# Fitting a helical minibinder to an ArsR-family regulator

How does a small protein grip a surface where oily side chains lie among hydroxyl groups and positive charges? It has to shield the nonpolar parts from water while giving any polar group it covers a new partner. That is the problem posed by this site on an ArsR-family transcriptional regulator from Shewanella, whose sequence here may represent a single domain.

Target sequence: MKQRIIVKANIFKALGHPTRLWMVEQLAQGEKCVCEFVEGVDVDFSTISKHLSVLRHAGIVDMEKRGKQIFYRLTMPCLMTSLHCIDGLLDLQIQKQIALIE

Starting minibinder, 63 residues: SSEASRELHRLYKSAPEELAGDLWLIIDRYMSKADNEEDPRRLMAEALAEMERTLREFREANQ

This is the structural model for those sequences.
Amino acid sequence: MKQRIIVKANIFKALGHPTRLWMVEQLAQGEKCVCEFVEGVDVDFSTISKHLSVLRHAGIVDMEKRGKQIFYRLTMPCLMTSLHCIDGLLDLQIQKQIALIE
Amino acid sequence: SSEASRELHRLYKSAPEELAGDLWLIIDRYMSKADNEEDPRRLMAEALAEMERTLREFREANQ
């Protein structure tokens, strides 16, 4: 009965890291090669490979070798609609905190 | 195992561009296995050995 909730929770656990959310947002713009992630983040390179592995294991991203490069893509671009919904909630919470400080 | 992980990624970063994809597949495969391994040290040593073989074969082919 609650198996779908557990699966959803595991997807959110995979997204529950700032670097992994950033990677998903980058991939929403289009496929990206590993080299772009290496150059584009301030975190240690070994953590990049772990983060991408977590996202791939959860089924959020796929990878494909093209010639000498590896490319990543979102498996489900509609995920961004759900993440943007969270942005709206965060904006409301921030506005509420500002009003309380006045 | 953190030292082995650092060496694994150092080899990737220093490797010829021609091997980038092949070496990344090695790294990804062993990272995927680590969650189910009680002793990841052996996995990291195997990954290092595989990467070093790949680099050696490339150098020999390009002499």
């Amino acid at each position: 009965m609650k198996q779908r909730i557990i699966v959803k929770a595991n997807i959110f656990k995979a997204l529950g890291h700032p670097t992994r959310l950033w990677m998903v947002e980058q991939l929403a713009q289009g496929e990206k090669c590993v080299c772009e992630f290496v150059e584009g983040v301030d975190v240690d390179f070994s953590t990049i490979s772990k983060h991408l592995s977590v996202l791939r294991h959860a089924g959020i991203v796929d990878m494909e070798k093209r010639g000498k490069q590896i490319f990543y893509r979102l498996t489900m671009p509609c995920l961004m609609t759900s993440l943007h919904c969270i942005d709206g909630l965060l904006d409301l919470q921030i506005q509420k905190q500002i009003a309380l400080i006045e | 195992s953190s030292e082995a992980s650092r060496e694994l990624h150092r080899l990737y970063k220093s490797a010829p561009e021609e091997l980038a994809g092949d070496l990344w597949l090695i790294i990804d495969r062993y990272m995927s296995k680590a969650d189910n391994e009680e002793d990841p040290r052996r996995l990291m040593a195997e990954a290092l050995a595989e990467m070093e073989r790949t680099l050696r074969e490339f150098r020999e082919a390009n002499q």

Nothing was measured in a laboratory; all structures and effects on binding are a model's predictions. Each design is made from the running best, initially the starting sequence, and compared with it.

## 1. What does E17D do at the edge of the interface?

Binder Glu17, in helix 2, only grazes target Lys68 and Gln69. Shortening it is predicted to be neutral, and the mutation is not kept. Asp17 still brushes Lys68, and binder His9 gains packing against target Ser49. So marginal a contact probably leaves the length of the acid unimportant.

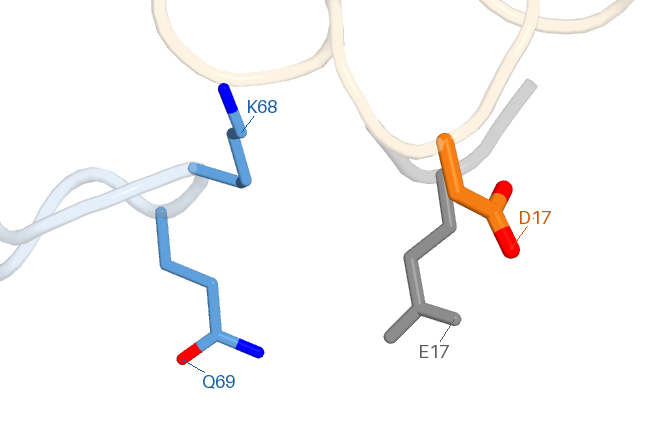
E17D near target Lys68 and Gln69, with the old side chain gray, the new one orange and target residues blue. In every panel, a dashed line is a polar contact in that particular model; the discussion ignores those that don't recur across predictions.

## 2. How do H9V and D22W fare together?

Binder His9, in helix 1, rests against target Phe45 and Ser46 and hydrogen-bonds to Ser49. Binder Asp22, in helix 2, forms a salt bridge with target Lys65. Predicted affinity decreases, so the running best stands. The variant cannot be placed reliably on the target. Losing the charge pair is a plausible cost, but either mutation could be responsible.

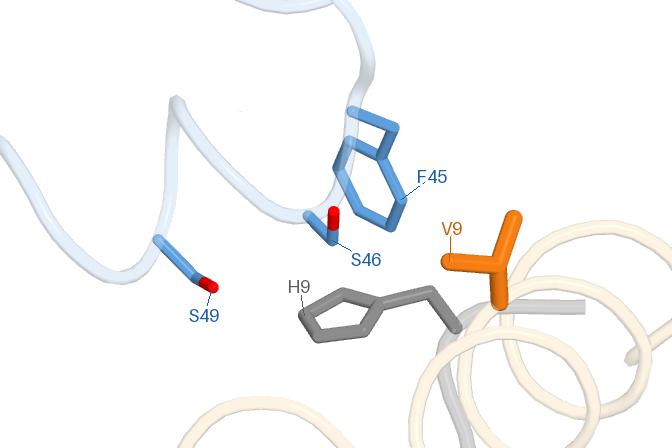
H9V, with the variant overlaid on the earlier design's pose, beside target Phe45, Ser46 and Ser49.

## 3. What happens with H9L alone?

This mutation puts a purely nonpolar side chain where binder His9 meets target Phe45, Ser46 and Ser49. The design ranks about the same and is set aside. Leu9 touches only Ser46, and binder Tyr12 loses its packing against target Phe45. The histidine's hydrogen bond appears dispensable.

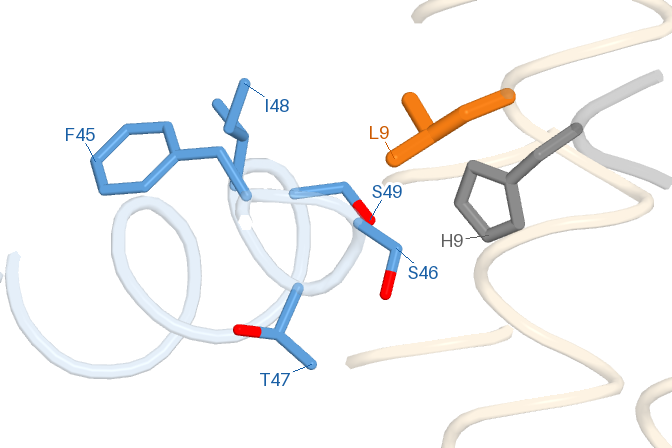
H9L beside target Phe45, Ser46, Thr47, Ile48 and Ser49.

## 4. What about a small polar residue, as in H9S?

Serine replaces the binder ring that contacts target Phe45, Ser46 and Ser49. Computed binding holds roughly steady, and His9 stays. Ser9 hydrogen-bonds to target Asp44 and the Phe45 backbone while still lying against Phe45, and binder Asp35 gains a salt bridge to target Lys50. Position 9 seems tolerant, which casts suspicion on D22W in design 2, although valine was not tested alone.

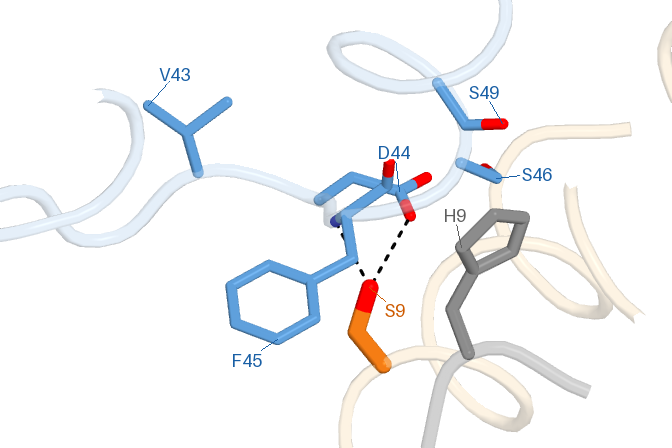
H9S among target Val43, Asp44, Phe45, Ser46 and Ser49.

## 5. What follows from pairing W24M with D28Q?

Both positions are in binder helix 2. Trp24 nestles among target Val34, Phe45, Ser49 and Ile70 and hydrogen-bonds to Tyr72, while Asp28 pairs with target Arg56 and touches Met63. Predicted affinity decreases sharply, and both mutations are dropped. No dependable bound structure emerges. Methionine lacks the indole's broad face and hydrogen-bond donor, and glutamine lacks the charge, so both changes may contribute.

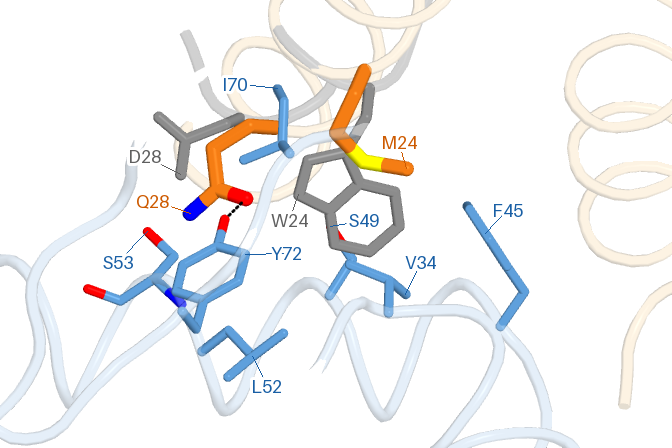
W24M and D28Q with target residues including Val34, Phe45, Ser49, Ile70 and Tyr72.

## 6. How does helix 1 respond to Y12E?

Binder Tyr12 leans on target Phe45. Exchanging it for glutamate is computed to be unfavorable, so tyrosine remains. The variant's position is too uncertain to assign contacts. Design 3 loses the same packing without a clear penalty, so the trouble may be a charge placed beside a nonpolar ring, more than the missing contact.

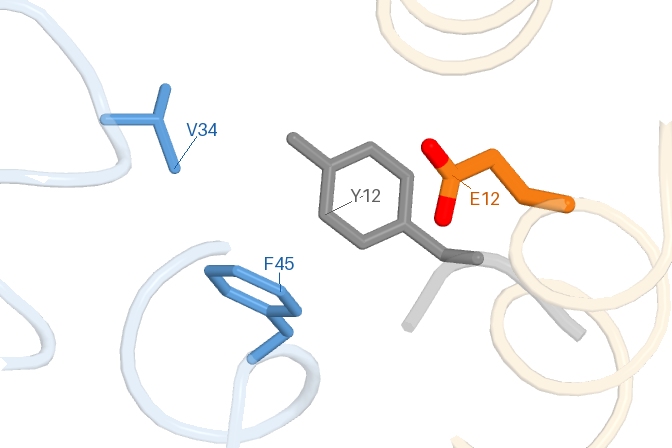
Y12E near target Val34 and Phe45.

## 7. Does the charge reversal E7R matter?

Binder Glu7, in helix 1, has no consistent contact with the target. Predicted affinity is essentially unchanged, and the running best stays. Arg7 finds no lasting partner either, which probably explains the indifference to its charge.

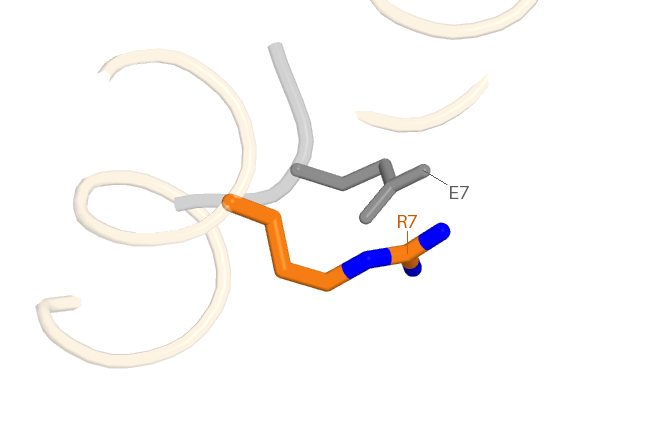
E7R, with no target residue near enough to be shown.

## 8. What comes of combining W24M with S32Y?

Binder Trp24 occupies the patch around target Val34, Phe45 and Ile70, and binder Ser32, farther along helix 2, hydrogen-bonds to target Arg56. This design ranks lower and is discarded. Its modelled complex is unreliable. W24M is shared with design 5, making the missing indole a likely cause, though the tyrosine's effect cannot be separated.

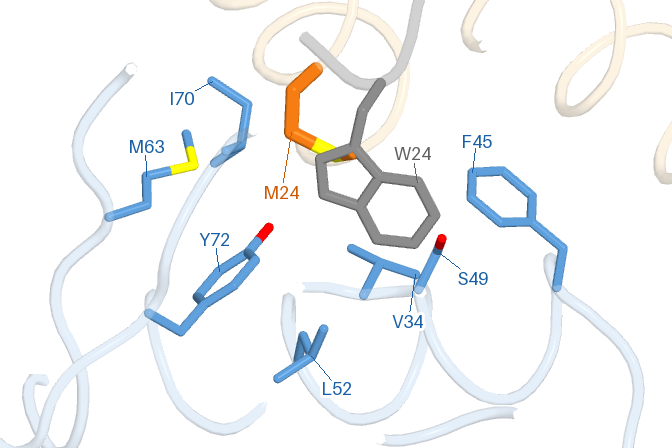
W24M among target Val34, Phe45, Ser49, Leu52, Met63, Ile70 and Tyr72.

## 9. Do E18D and M31I shift the ranking?

In binder helix 2, Glu18 skims target Lys68, and Met31 lightly touches target Ser49 and Ser53. The pair is predicted to be neutral and is not carried forward. Asp18 now lies against Lys68 and forms a salt bridge with it, while Ile31 settles against Ser49. An exposed charge pair may barely repay the cost of displacing water.

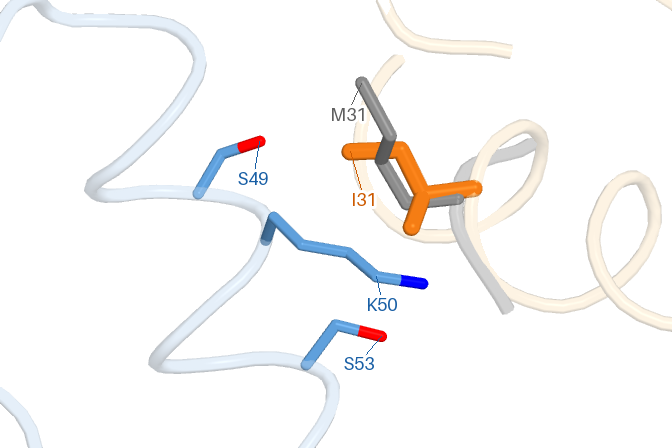
M31I beside target Ser49, Lys50 and Ser53.

## 10. Where do D22E and W24L leave the design?

Binder Asp22 pairs with target Lys65, and binder Trp24 spans the nonpolar patch and bonds to target Tyr72. Computed binding goes down steeply, leaving the running best in place. There is no trustworthy pose to inspect. Glutamate preserves the charge, whereas leucine gives up both ring area and a hydrogen bond. Every replacement of Trp24 so far accompanies a lower rank, which implicates it, though always alongside another mutation.

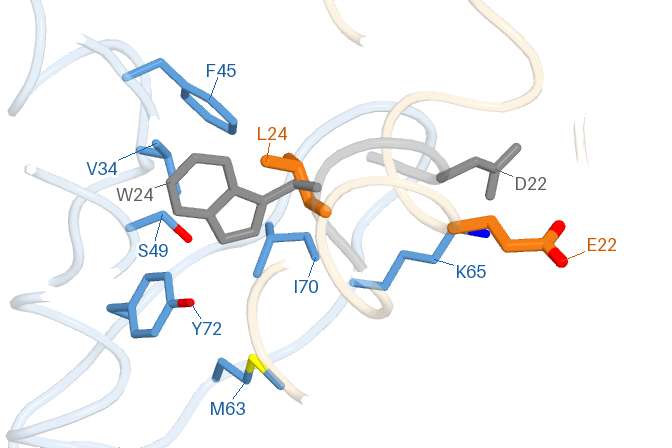
W24L and D22E with target Val34, Phe45, Ser49, Met63, Lys65, Ile70 and Tyr72.

## 11. What is the effect of L8A?

Binder Leu8, in helix 1, makes no persistent contact with the target. Predicted affinity increases, and this design becomes the running best. Ala8 sits against target Phe45. Binder Ser5 gains a hydrogen bond to the backbone of target Ser46, binder His9 reaches target Val38, and binder Met44 meets target Ser46. Removing bulk may let the surrounding binder surface settle closer.

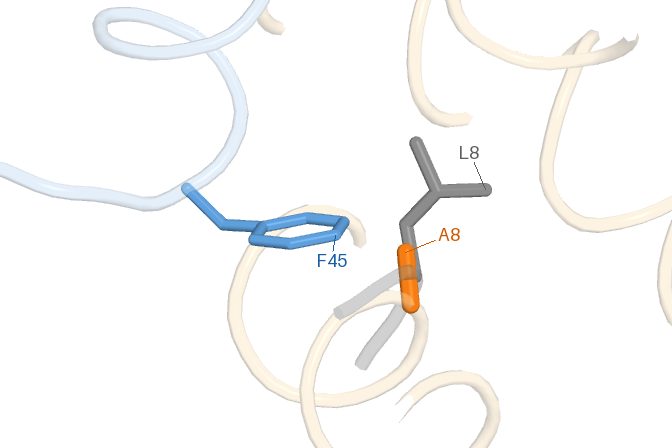
L8A beside target Phe45, with the old binder overlaid on the new pose.

## 12. How does I27V compare?

Binder Ile27, in helix 2, presses against target Phe45. Removing one carbon is predicted to be beneficial, and I27V joins L8A in the running best. Val27 still touches Phe45, while binder Met31 loses a contact with target Lys50. These contacts do not explain the gain, though an easier fit around the ring is possible.

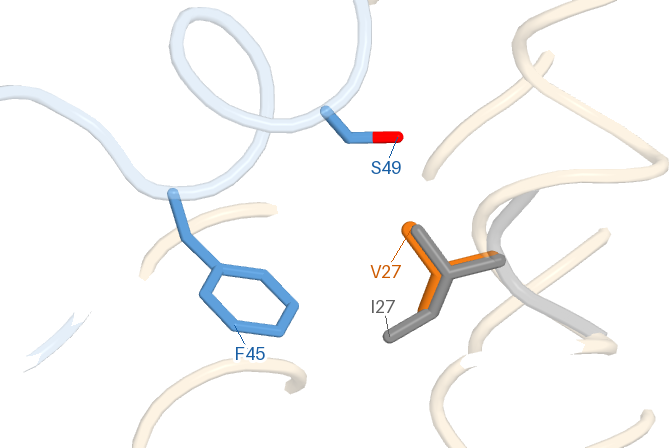
I27V next to target Phe45 and Ser49.

## 13. What do E17L and S32E do together?

In the running best, binder Glu17 grazes target Lys68, and binder Ser32 hydrogen-bonds to target Ser53 and Arg56. The design ranks far lower, and neither mutation is kept.

Leu17 lies against Lys68, Glu32 makes a salt bridge with Arg56 and a backbone hydrogen bond with Ser53, and binder Trp24 gains contact with target Leu52. Nothing in these contacts accounts for the drop. A longer acid one turn from binder Asp28 might cause crowding or repulsion, but neither mutation is isolated.

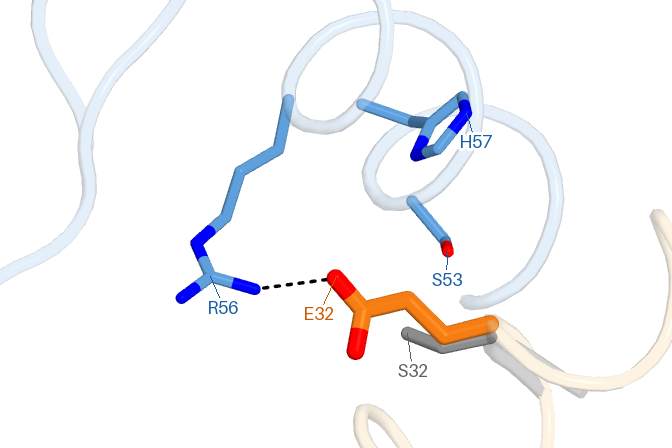
S32E near target Ser53, Arg56 and His57.

## 14. What results from S1H with M31T?

Binder Ser1, at the chain's tip, just reaches target Asp44, and binder Met31 rests on target Ser49. Computed binding goes up, and both mutations enter the running best.

His1 has no stable partner. Thr31 fits against target Ser46, Ser49 and Lys50, with a hydrogen bond to Ser49 and a backbone hydrogen bond to Lys50. Binder Trp24 also gains contact with target Val38, and binder Pro40 with target Ser46 and Lys50. A short hydroxyl-bearing side chain plausibly suits this polar stretch, but this design alone cannot divide the credit.

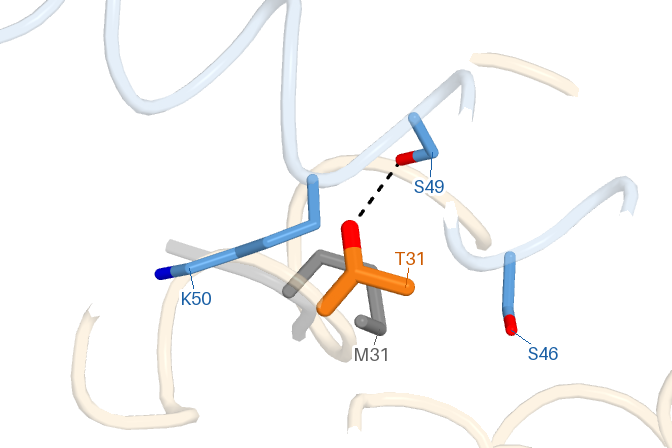
M31T beside target Ser46, Ser49 and Lys50.

## 15. What does the reversal T31M show?

Binder Thr31, in contact with target Ser46, Ser49 and Lys50, returns to methionine while His1 stays. The change is predicted to be deleterious, so threonine is retained. Met31 touches both serines but makes neither hydrogen bond, and the added contacts of binder Trp24 and Pro40 disappear. This isolates position 31 and suggests that threonine drives the gain in design 14.

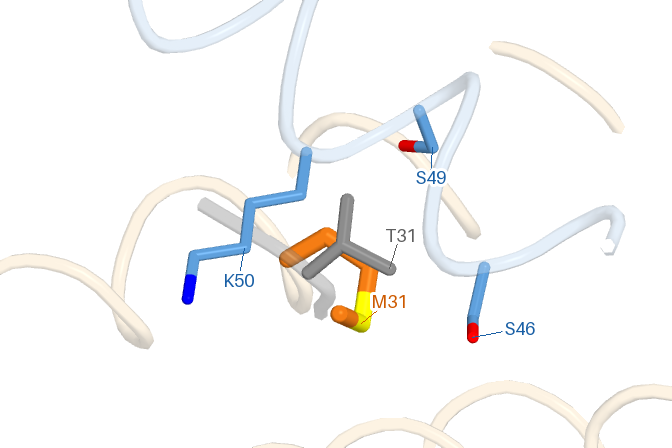
T31M beside target Ser46, Ser49 and Lys50.

## 16. How does P40M fare in helix 3?

Binder Pro40 lies against target Ser46 and Lys50. The mutation is computed to be favorable and is kept. Met40 has the same partners, and binder Ser32 gains a backbone hydrogen bond to Lys50. Packing is lost between binder Thr31 and target Lys50, and between binder Arg41 and target Asp44. Flexible methionine may follow this surface more closely, but the mixed changes offer no clear explanation.

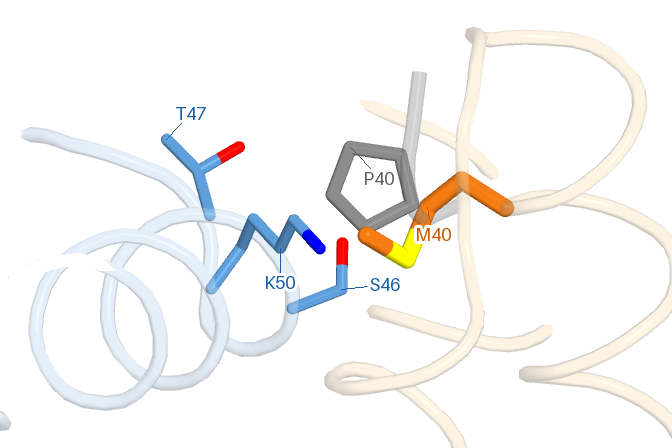
P40M near target Ser46, Thr47 and Lys50.

## Which design ranks highest?

Design 16, carrying S1H, L8A, I27V, M31T and P40M, ranks far higher than the start, and its interface is predicted with confidence.

Final sequence: HSEASREAHRLYKSAPEELAGDLWLIVDRYTSKADNEEDMRRLMAEALAEMERTLREFREANQ

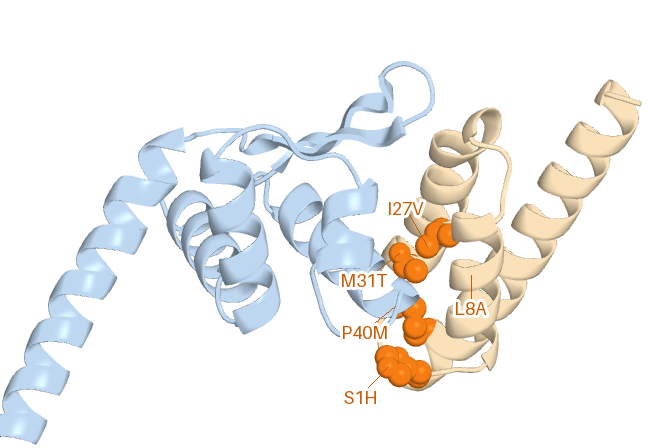
The whole final complex, with the target pale blue, the binder pale orange and side chains that differ from the start as orange spheres.

## What does this target want from a binder?

The predictions favor a large aromatic anchor on helix 2. Binder Trp24 covers target Val34, Val38, Phe45 and Ile70 and hydrogen-bonds to Tyr72, while binder Leu25 lies against target Met63 and Ile70. Short acids flank this core, with binder Asp22 pairing with target Lys65 and binder Asp28 with target Arg56. Binder Gly21 bonds backbone to backbone with target Lys68.

Around target Phe45, the preferred binder residues are aromatic Tyr12 and compact Ala8 and Val27. Facing target Ser46, Ser49 and Lys50, the predictions favor a small hydroxyl-bearing residue, binder Thr31, with Met40 alongside. Binder positions 7 and 9 accept the single mutations tried.

The predictions argue against an acid at binder position 12 and the bulkier starting residues at 8, 27 and 31. Replacing Trp24, removing its flanking acids or enlarging Ser32 also looks risky, although that evidence comes only from paired mutations. An added salt bridge is no guarantee of higher predicted affinity here, where a close fit appears to matter more.